Today's target is a SUKH superfamily protein from Flavobacterium lacus, and the sequence shown may be just one domain of it. Many members of this superfamily are known as immunity proteins that protect bacteria from toxins.

Target sequence: MRSFVLLRRLCGAGGIPLSEIEQLEQVWNNGNPFPIALRELLFLAGNSCYVLDYGWFDGCGQQMQVDARQWMTEEGMERTITRPFYIIEVRLLESFLMVYLDEGDNPYVRNVFLPHEDESSLGDLGWLYSTDRTLKNFIDSGIDDVKKGHNPF

The binder is a 66-residue minibinder, a small protein built from three helices.

Starting design: MPYTVKELLEIAKKNPEVAEELLKDLKRELIRFERMAKYSSMSEKAVEYYKSEYKEYIKEVEKIMQ

Predicted complex (target, then binder):
Amino acid sequence: MRSFVLLRRLCGAGGIPLSEIEQLEQVWNNGNPFPIALRELLFLAGNSCYVLDYGWFDGCGQQMQVDARQWMTEEGMERTITRPFYIIEVRLLESFLMVYLDEGDNPYVRNVFLPHEDESSLGDLGWLYSTDRTLKNFIDSGIDDVKKGHNPF
Amino acid sequence: MPYTVKELLEIAKKNPEVAEELLKDLKRELIRFERMAKYSSMSEKAVEYYKSEYKEYIKEVEKIMQ
């Protein structure tokens, strides 16, 4: 709670309205509510955020989901995610941060990599990794960095 | 549609402002990647692979900007 209040101050008017979040839940979670930590993130900072860099997207709403998932299909055909998930950031090196929607209220943040040209030369290189931080802890760490004057991006 | 790093490099060759922003982005992403990797399920081999890719792309952008 306290961290999300500070996130709102840092991001200004960067949240997604509740009615839009409910539409995202319909499309990406079969009408089931998102994890509470994800709902709070979207409501406070889904359109702009100081601790997640939405870069080339207008937030982490529907546009990011559709475009990034299409990119995954076109570039990462053998890398299929079968559990319901939500992308919170698209990063350089053709990678994503995402959360599973079936892990309870505060899911772990995971990093997914699309295939790279020469990665097969490295043998059995994985492509989906846990950051071992829950969404709340991941965001709180970024806020702490901003409080110290560091760039959290 | 997101751009790949290679596509951004091609744009950067023609556009100095894009090269400057891409360099800043790659350096930040490397730092953030290193922080995240400390507490991740990634093997040391995977960490070194992605770290080296960031570093090689940084060198490429620096070359474009010379």

Let's look at the site first. Its middle is greasy: the target's Leu92, Leu93 and Phe113 sit there, with Leu122 and Leu125 to one side and Tyr129 close by. Around that are charges, with Arg8, Arg9, Arg91 and Arg133 on the basic side and Glu94, Glu117, Asp118 and Glu119 on the acidic side. The starting binder covers this surface with its N-terminal loop and all three helices. Its helix 2 runs past Leu92, Arg91 and Phe153, and its helix 3 lays several tyrosines over Leu93, Phe113 and His116.

Everything I say about structure or binding is computed, not measured: a structure prediction model proposes each complex, and its scoring of the interface decides whether a change helps. We take one change at a time, always against the current lead.

We begin on helix 2 with R28K. The change is predicted to be neutral, so the starting design remains the current lead. Arg28 rests against the target's Phe153, and Lys28 does the same. One long, positively charged side chain replaces another, which probably explains why so little happens.

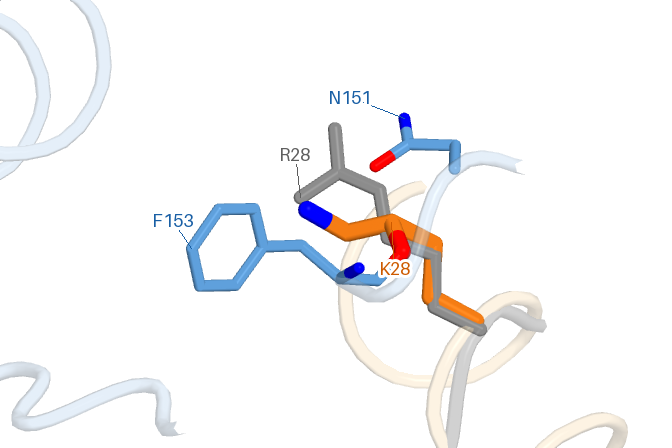
R28K in close-up, with the old side chain gray, the new one orange and the target's Asn151 and Phe153 blue. Throughout, dashed lines are the polar contacts of just the one model drawn; some don't hold up in repeat predictions, and the text doesn't count them.

Next comes S41D, in the loop between helices 2 and 3. This design is predicted to improve binding by a large margin, and it becomes the current lead. Ser41 already pairs backbone to backbone with the target's Ser130, and its side chain also hydrogen-bonds to that residue's backbone. Asp41 keeps both bonds and adds packing against Tyr129 and Ser130. The likely reason is that a slightly longer, still polar side chain covers more of this strand. Nearby, the binder's Tyr39 also gains hydrogen bonds to Asp132 and Arg133.

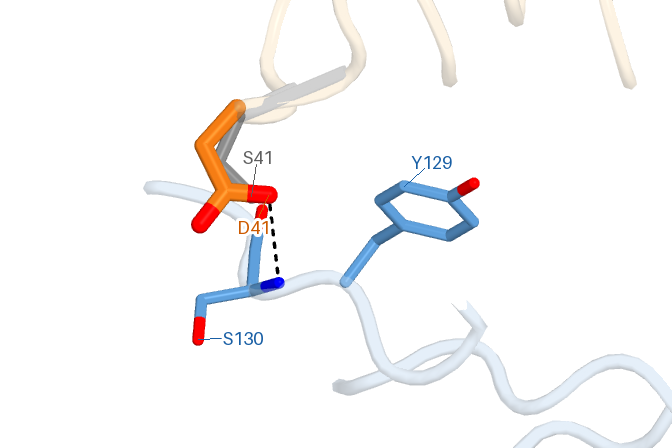
S41D beside the target's Tyr129 and Ser130.

With Asp41 in place, we return to helix 2 for L22Y. Here we see a large predicted loss, and the lead stays as it is. Leu22 only grazes the target's Leu92, and Tyr22 does no better. Meanwhile the neighboring Glu29 swaps its hydrogen bond to the backbone of Leu92 for a salt bridge with Arg91. My inference is that a bulkier, more polar side chain fits poorly at this greasy edge.

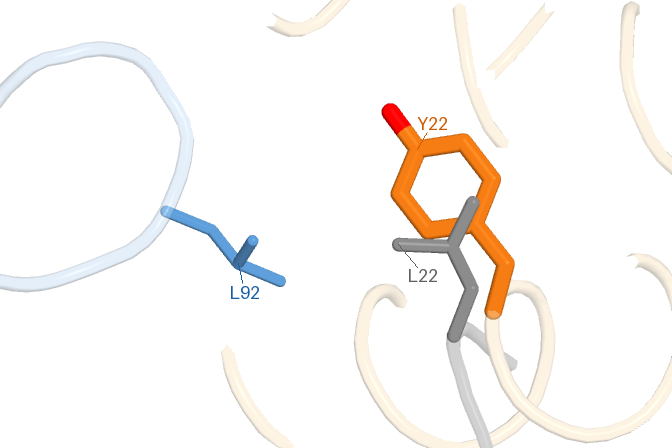
L22Y next to the target's Leu92.

Now M42F, one residue along from Asp41. It is predicted to impair binding, so Met42 stays. That is a little surprising, because Met42 touches only Tyr129 in the current lead, while Phe42 reaches Asn111, Phe113 and Tyr129. More contact does not bring a better prediction here. Perhaps the rigid ring suits the spot less well than methionine's flexible chain; elsewhere, Tyr39 loses its hydrogen bond to Arg133.

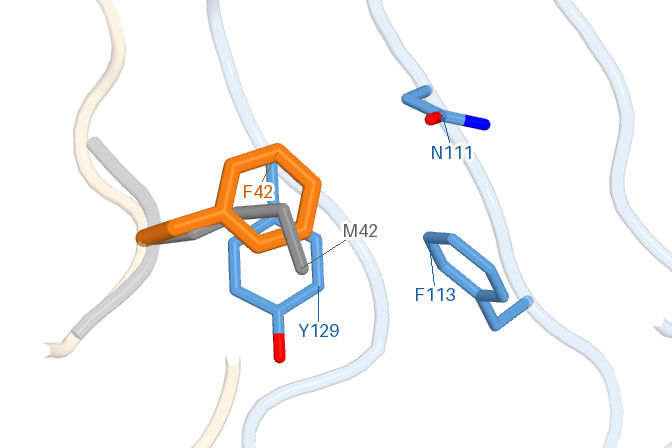
M42F among the target's Asn111, Phe113 and Tyr129.

On helix 3, the change is K45G, and it is predicted to be harmless but no gain; the lead is unchanged. Lys45 packs on the target's Leu122 and Leu125 and hydrogen-bonds to the backbone of Leu122. Gly45 has no side chain and gives up nearly all of that. The lost contacts would suggest a penalty, so they don't explain this result. Glycine also tends to loosen helices, which is a reason for caution.

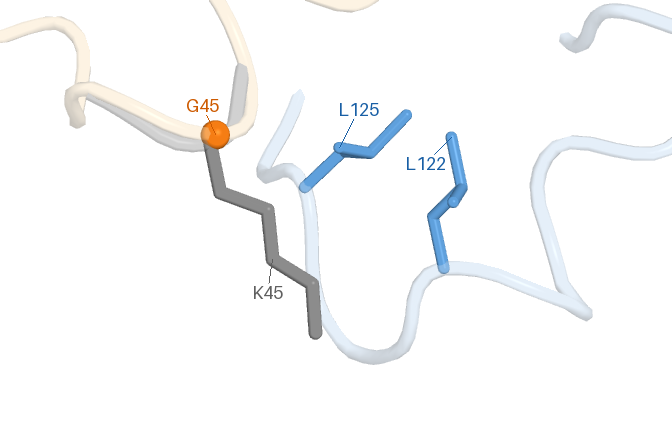
K45G facing the target's Leu122 and Leu125.

Further along the same helix we try E53H. This one is predicted to be neutral, and Glu53 is retained. Glu53 packs on the target's Leu93 but sits near Asp118, where two negative charges should repel. His53 keeps the packing and hydrogen-bonds to Asp118 instead. That looks like better chemistry, yet Tyr39 loses its bond to Arg133, and the two effects may simply offset each other.

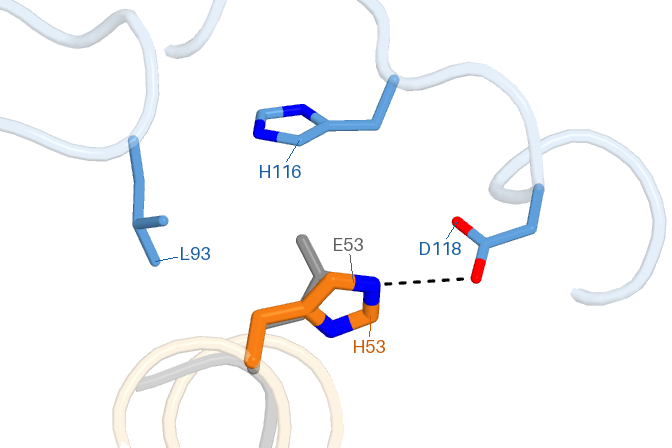
E53H near the target's Leu93, His116 and Asp118.

Back in the loop, S40Y places a large aromatic side chain just before Asp41. Binding is predicted to be impaired, and the lead holds. Ser40 merely brushes Ser130 and Thr131. Tyr40 packs on the target's Asn111, Phe113, Tyr129 and Thr131 and hydrogen-bonds to Asn111, but the whole binder shifts, and its Met1 lets go of Gln70 and Trp71. A plausible reading is that the added bulk forces that shift.

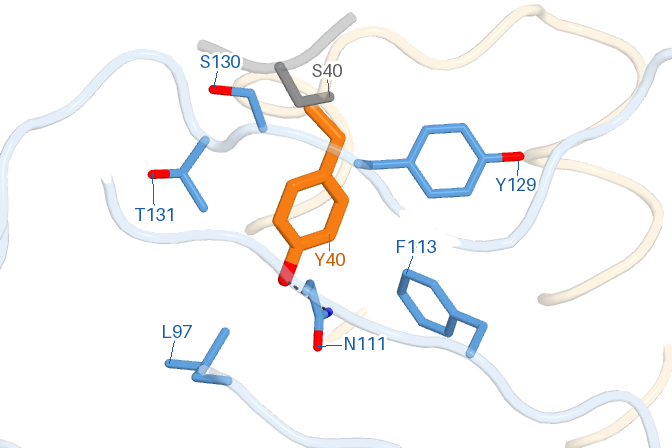
S40Y with the target's Leu97, Asn111, Phe113, Tyr129, Ser130 and Thr131.

At the end of helix 2 sits Tyr39, and the change is Y39W. The prediction is neutral, so Tyr39 remains. Tyr39 packs on the target's Asp132 and Arg133, hydrogen-bonds to Arg133, and pairs through its backbone with Asp132. Trp39 loses the bond to Arg133 but keeps the backbone pairing and spreads over Thr131, Arg133 and Phe138. One large aromatic side chain seems able to stand in for another.

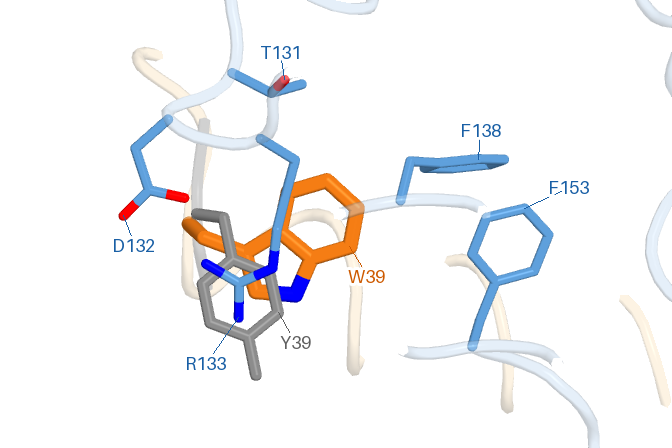
Y39W beside the target's Thr131, Asp132, Arg133, Phe138 and Phe153.

Then R32K, in the middle of helix 2. It is predicted to be beneficial, a clear gain though not described as a large one, and the current lead now carries both Asp41 and Lys32. Arg32 forms a salt bridge with the target's Glu89 while lying against Arg91, a residue of its own charge. Lys32 gives up the salt bridge, still lies near Arg91, and adds packing on Phe153. Losing a salt bridge would not normally help, so the contacts only partly account for this gain.

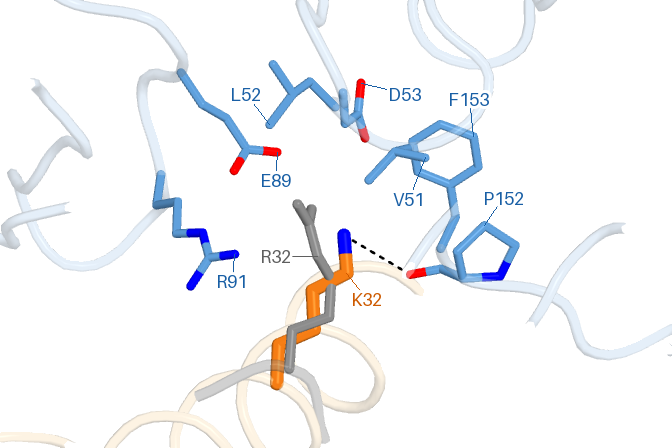
R32K among the target's Val51, Leu52, Asp53, Glu89, Arg91, Pro152 and Phe153.

Against this new lead we test F33H, next door. This change is predicted to be deleterious, and Phe33 stays. Phe33 packs on the target's Phe113, whereas His33 loses that contact and only skims Arg91. Leu22 also lets go of Leu92. Swapping a greasy ring for a more polar one probably costs hydrophobic contact at the center of the site.

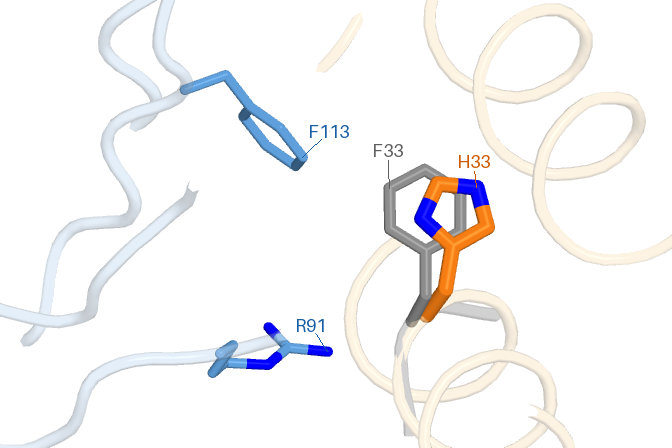
F33H between the target's Arg91 and Phe113.

One turn back along the helix is E29W. We get a large predicted loss, and the lead keeps Glu29. Glu29 packs on the target's Arg91 and Leu92, and its side chain hydrogen-bonds to the backbone of Leu92. Trp29 keeps the packing and picks up a bond to Asp53, but the bond to Leu92 is gone, and so is the negative charge beside Arg91. That lost charge is a reasonable suspect. The binder's Thr4 and Val5 also rearrange.

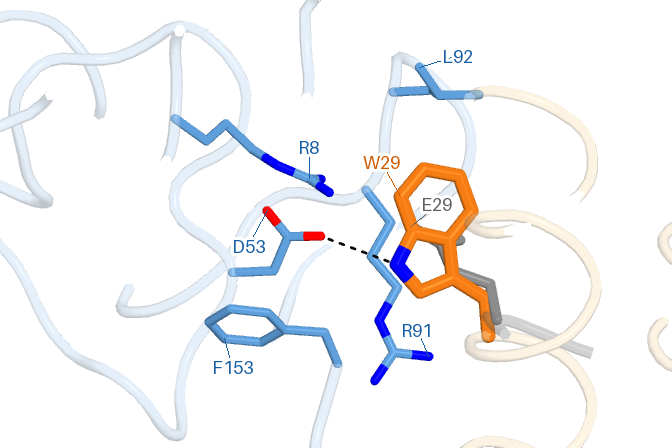
E29W with the target's Arg8, Asp53, Arg91, Leu92 and Phe153.

On helix 3 we come to A46S, which is predicted to be neutral and is not carried forward. Ala46 lightly touches the target's Leu125 and Tyr129. Ser46 hydrogen-bonds to Tyr129 and to the backbone of Leu125, yet the prediction doesn't move. One possibility is that these bonds only replace ones made with water.

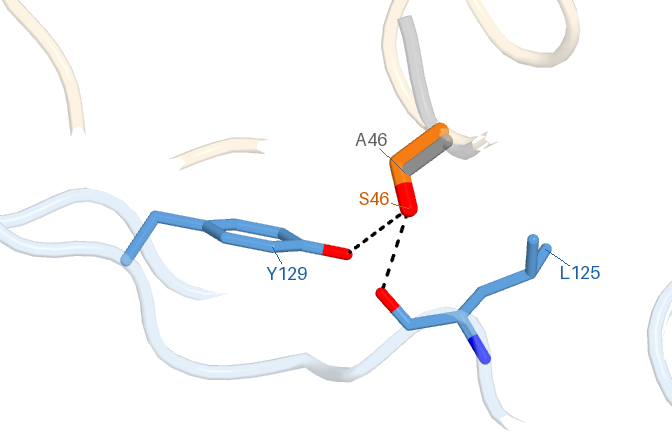
A46S facing the target's Leu125 and Tyr129.

M42W takes us back to position 42 with the largest side chain of all. It is predicted to be harmful, strongly so, and Met42 is kept. Met42 now packs on both Phe113 and Tyr129; Trp42 holds these and adds Asn111. At the same time, Met1 leaves Trp71 and Val5 leaves Leu92. As with phenylalanine, extra contact fails to help, which is consistent with a spot that has little room for a bulky ring.

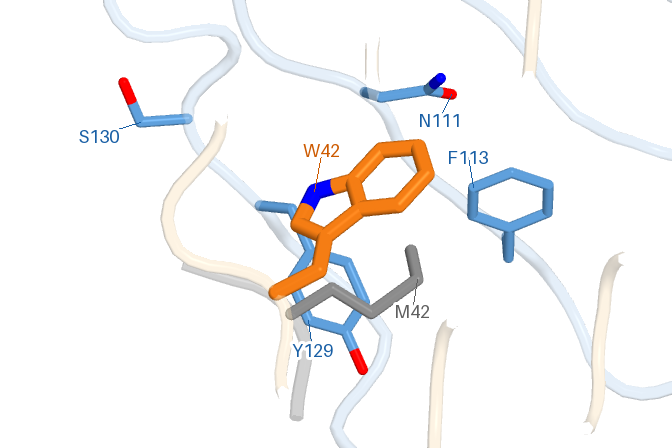
M42W among the target's Asn111, Phe113, Tyr129 and Ser130.

We revisit position 28 with R28W, and the effect is predicted to be neutral; Arg28 stays in the lead. Arg28 packs on the target's Phe153 with the like-charged Arg9 nearby. Trp28 turns to Asp145 and His150 instead. Different partners, same predicted binding: this edge of the interface appears forgiving.

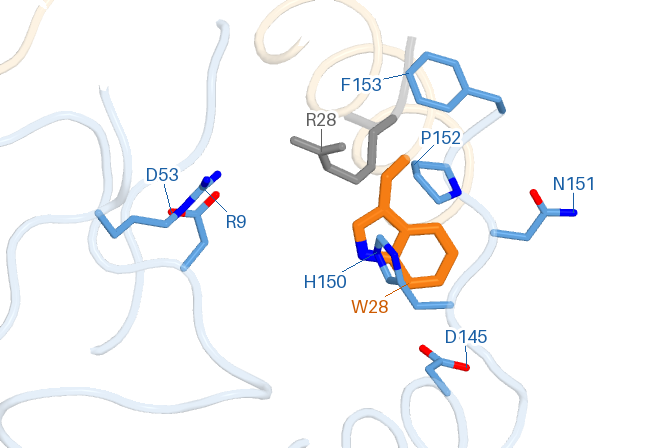
R28W near the target's Arg9, Asp53, Asp145, His150, Asn151, Pro152 and Phe153.

E17Q is at the start of helix 2, and no change in binding is predicted, so Glu17 remains. Neither Glu17 nor Gln17 holds any steady contact with the target. Removing a charge this far from the surface would be expected to matter little.

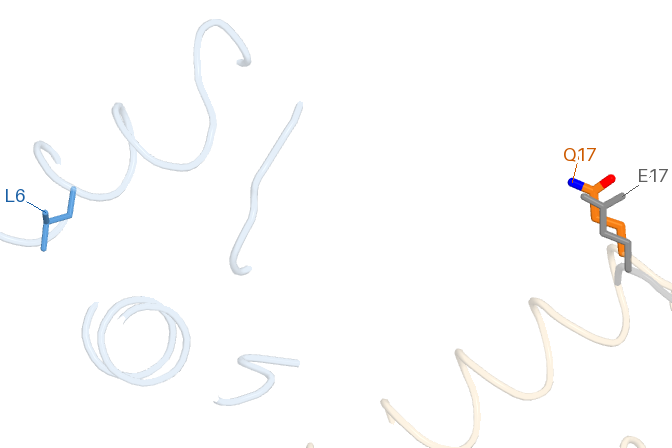
E17Q, with the target's Leu6 as the nearby residue drawn.

Position 28 again, now as R28V. Once more the change is predicted to be harmless without being helpful, and the lead is unchanged. Val28 still packs on the target's Phe153 despite being shorter and uncharged. So neither the length nor the charge of Arg28 seems essential.

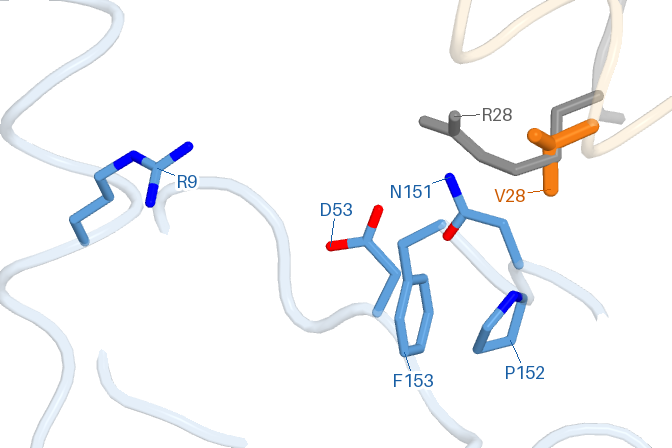
R28V with the target's Arg9, Asp53, Asn151, Pro152 and Phe153.

And A46V, at the small alanine on helix 3, is predicted to be neutral too; Ala46 stays. Val46 packs more firmly on the target's Leu125 and Tyr129, but Phe33 loses Phe113 and Tyr50 loses His116. The local gain may be cancelled by those losses.

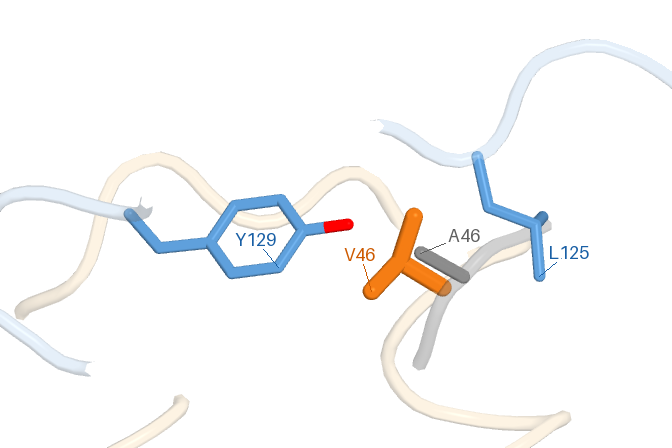
A46V against the target's Leu125 and Tyr129.

That leaves the design with S41D + R32K as the overall best, with a large predicted improvement over the start.

Final design: MPYTVKELLEIAKKNPEVAEELLKDLKRELIKFERMAKYSDMSEKAVEYYKSEYKEYIKEVEKIMQ

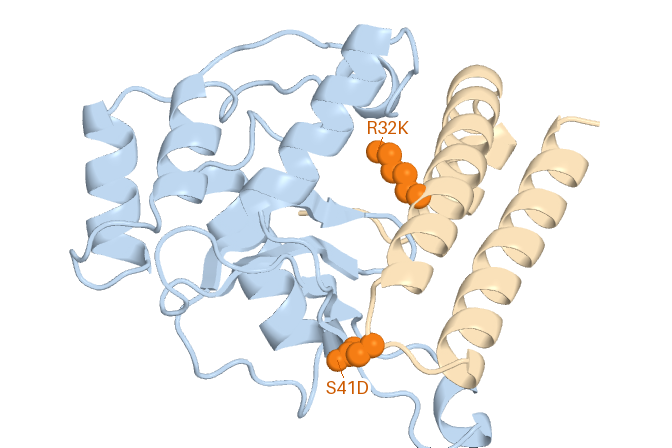
The whole final complex, with the target pale blue, the binder pale orange, and the side chains that differ from the start shown as orange spheres.

So what does this target want from a binder? The predictions favor a greasy center with polar groups placed around it. On helix 2, they favor leucine at position 22, near the target's Leu92, over tyrosine, and phenylalanine at 33, against Phe113, over histidine. Between them, glutamate at 29 is favored over tryptophan, beside Arg91 and the backbone of Leu92. At 32, lysine is preferred to arginine, though the reason is unclear.

The loop is the most sensitive stretch. Aspartate at 41, bonded to Ser130, brings the largest predicted gain. On either side of it, bulk is what to avoid: tyrosine at 40 is predicted to hurt, and at 42 methionine is favored over phenylalanine and, even more, over tryptophan. All three of those aromatic changes add local contacts and still lose, so counting contacts is a poor guide here.

Other positions are tolerant. Position 28 accepts lysine, tryptophan or valine, 46 accepts serine or valine, and 39, 45, 53 and 17 each accept the one change tried. These are places to adjust other properties, with each combination checked afresh. Finally, Val5, Lys6, Tyr49, Tyr50, Tyr54 and Tyr57 all touch the target in the final model, but none was varied, so their importance remains an open question. Whether any of these designs truly binds is a question for experiment.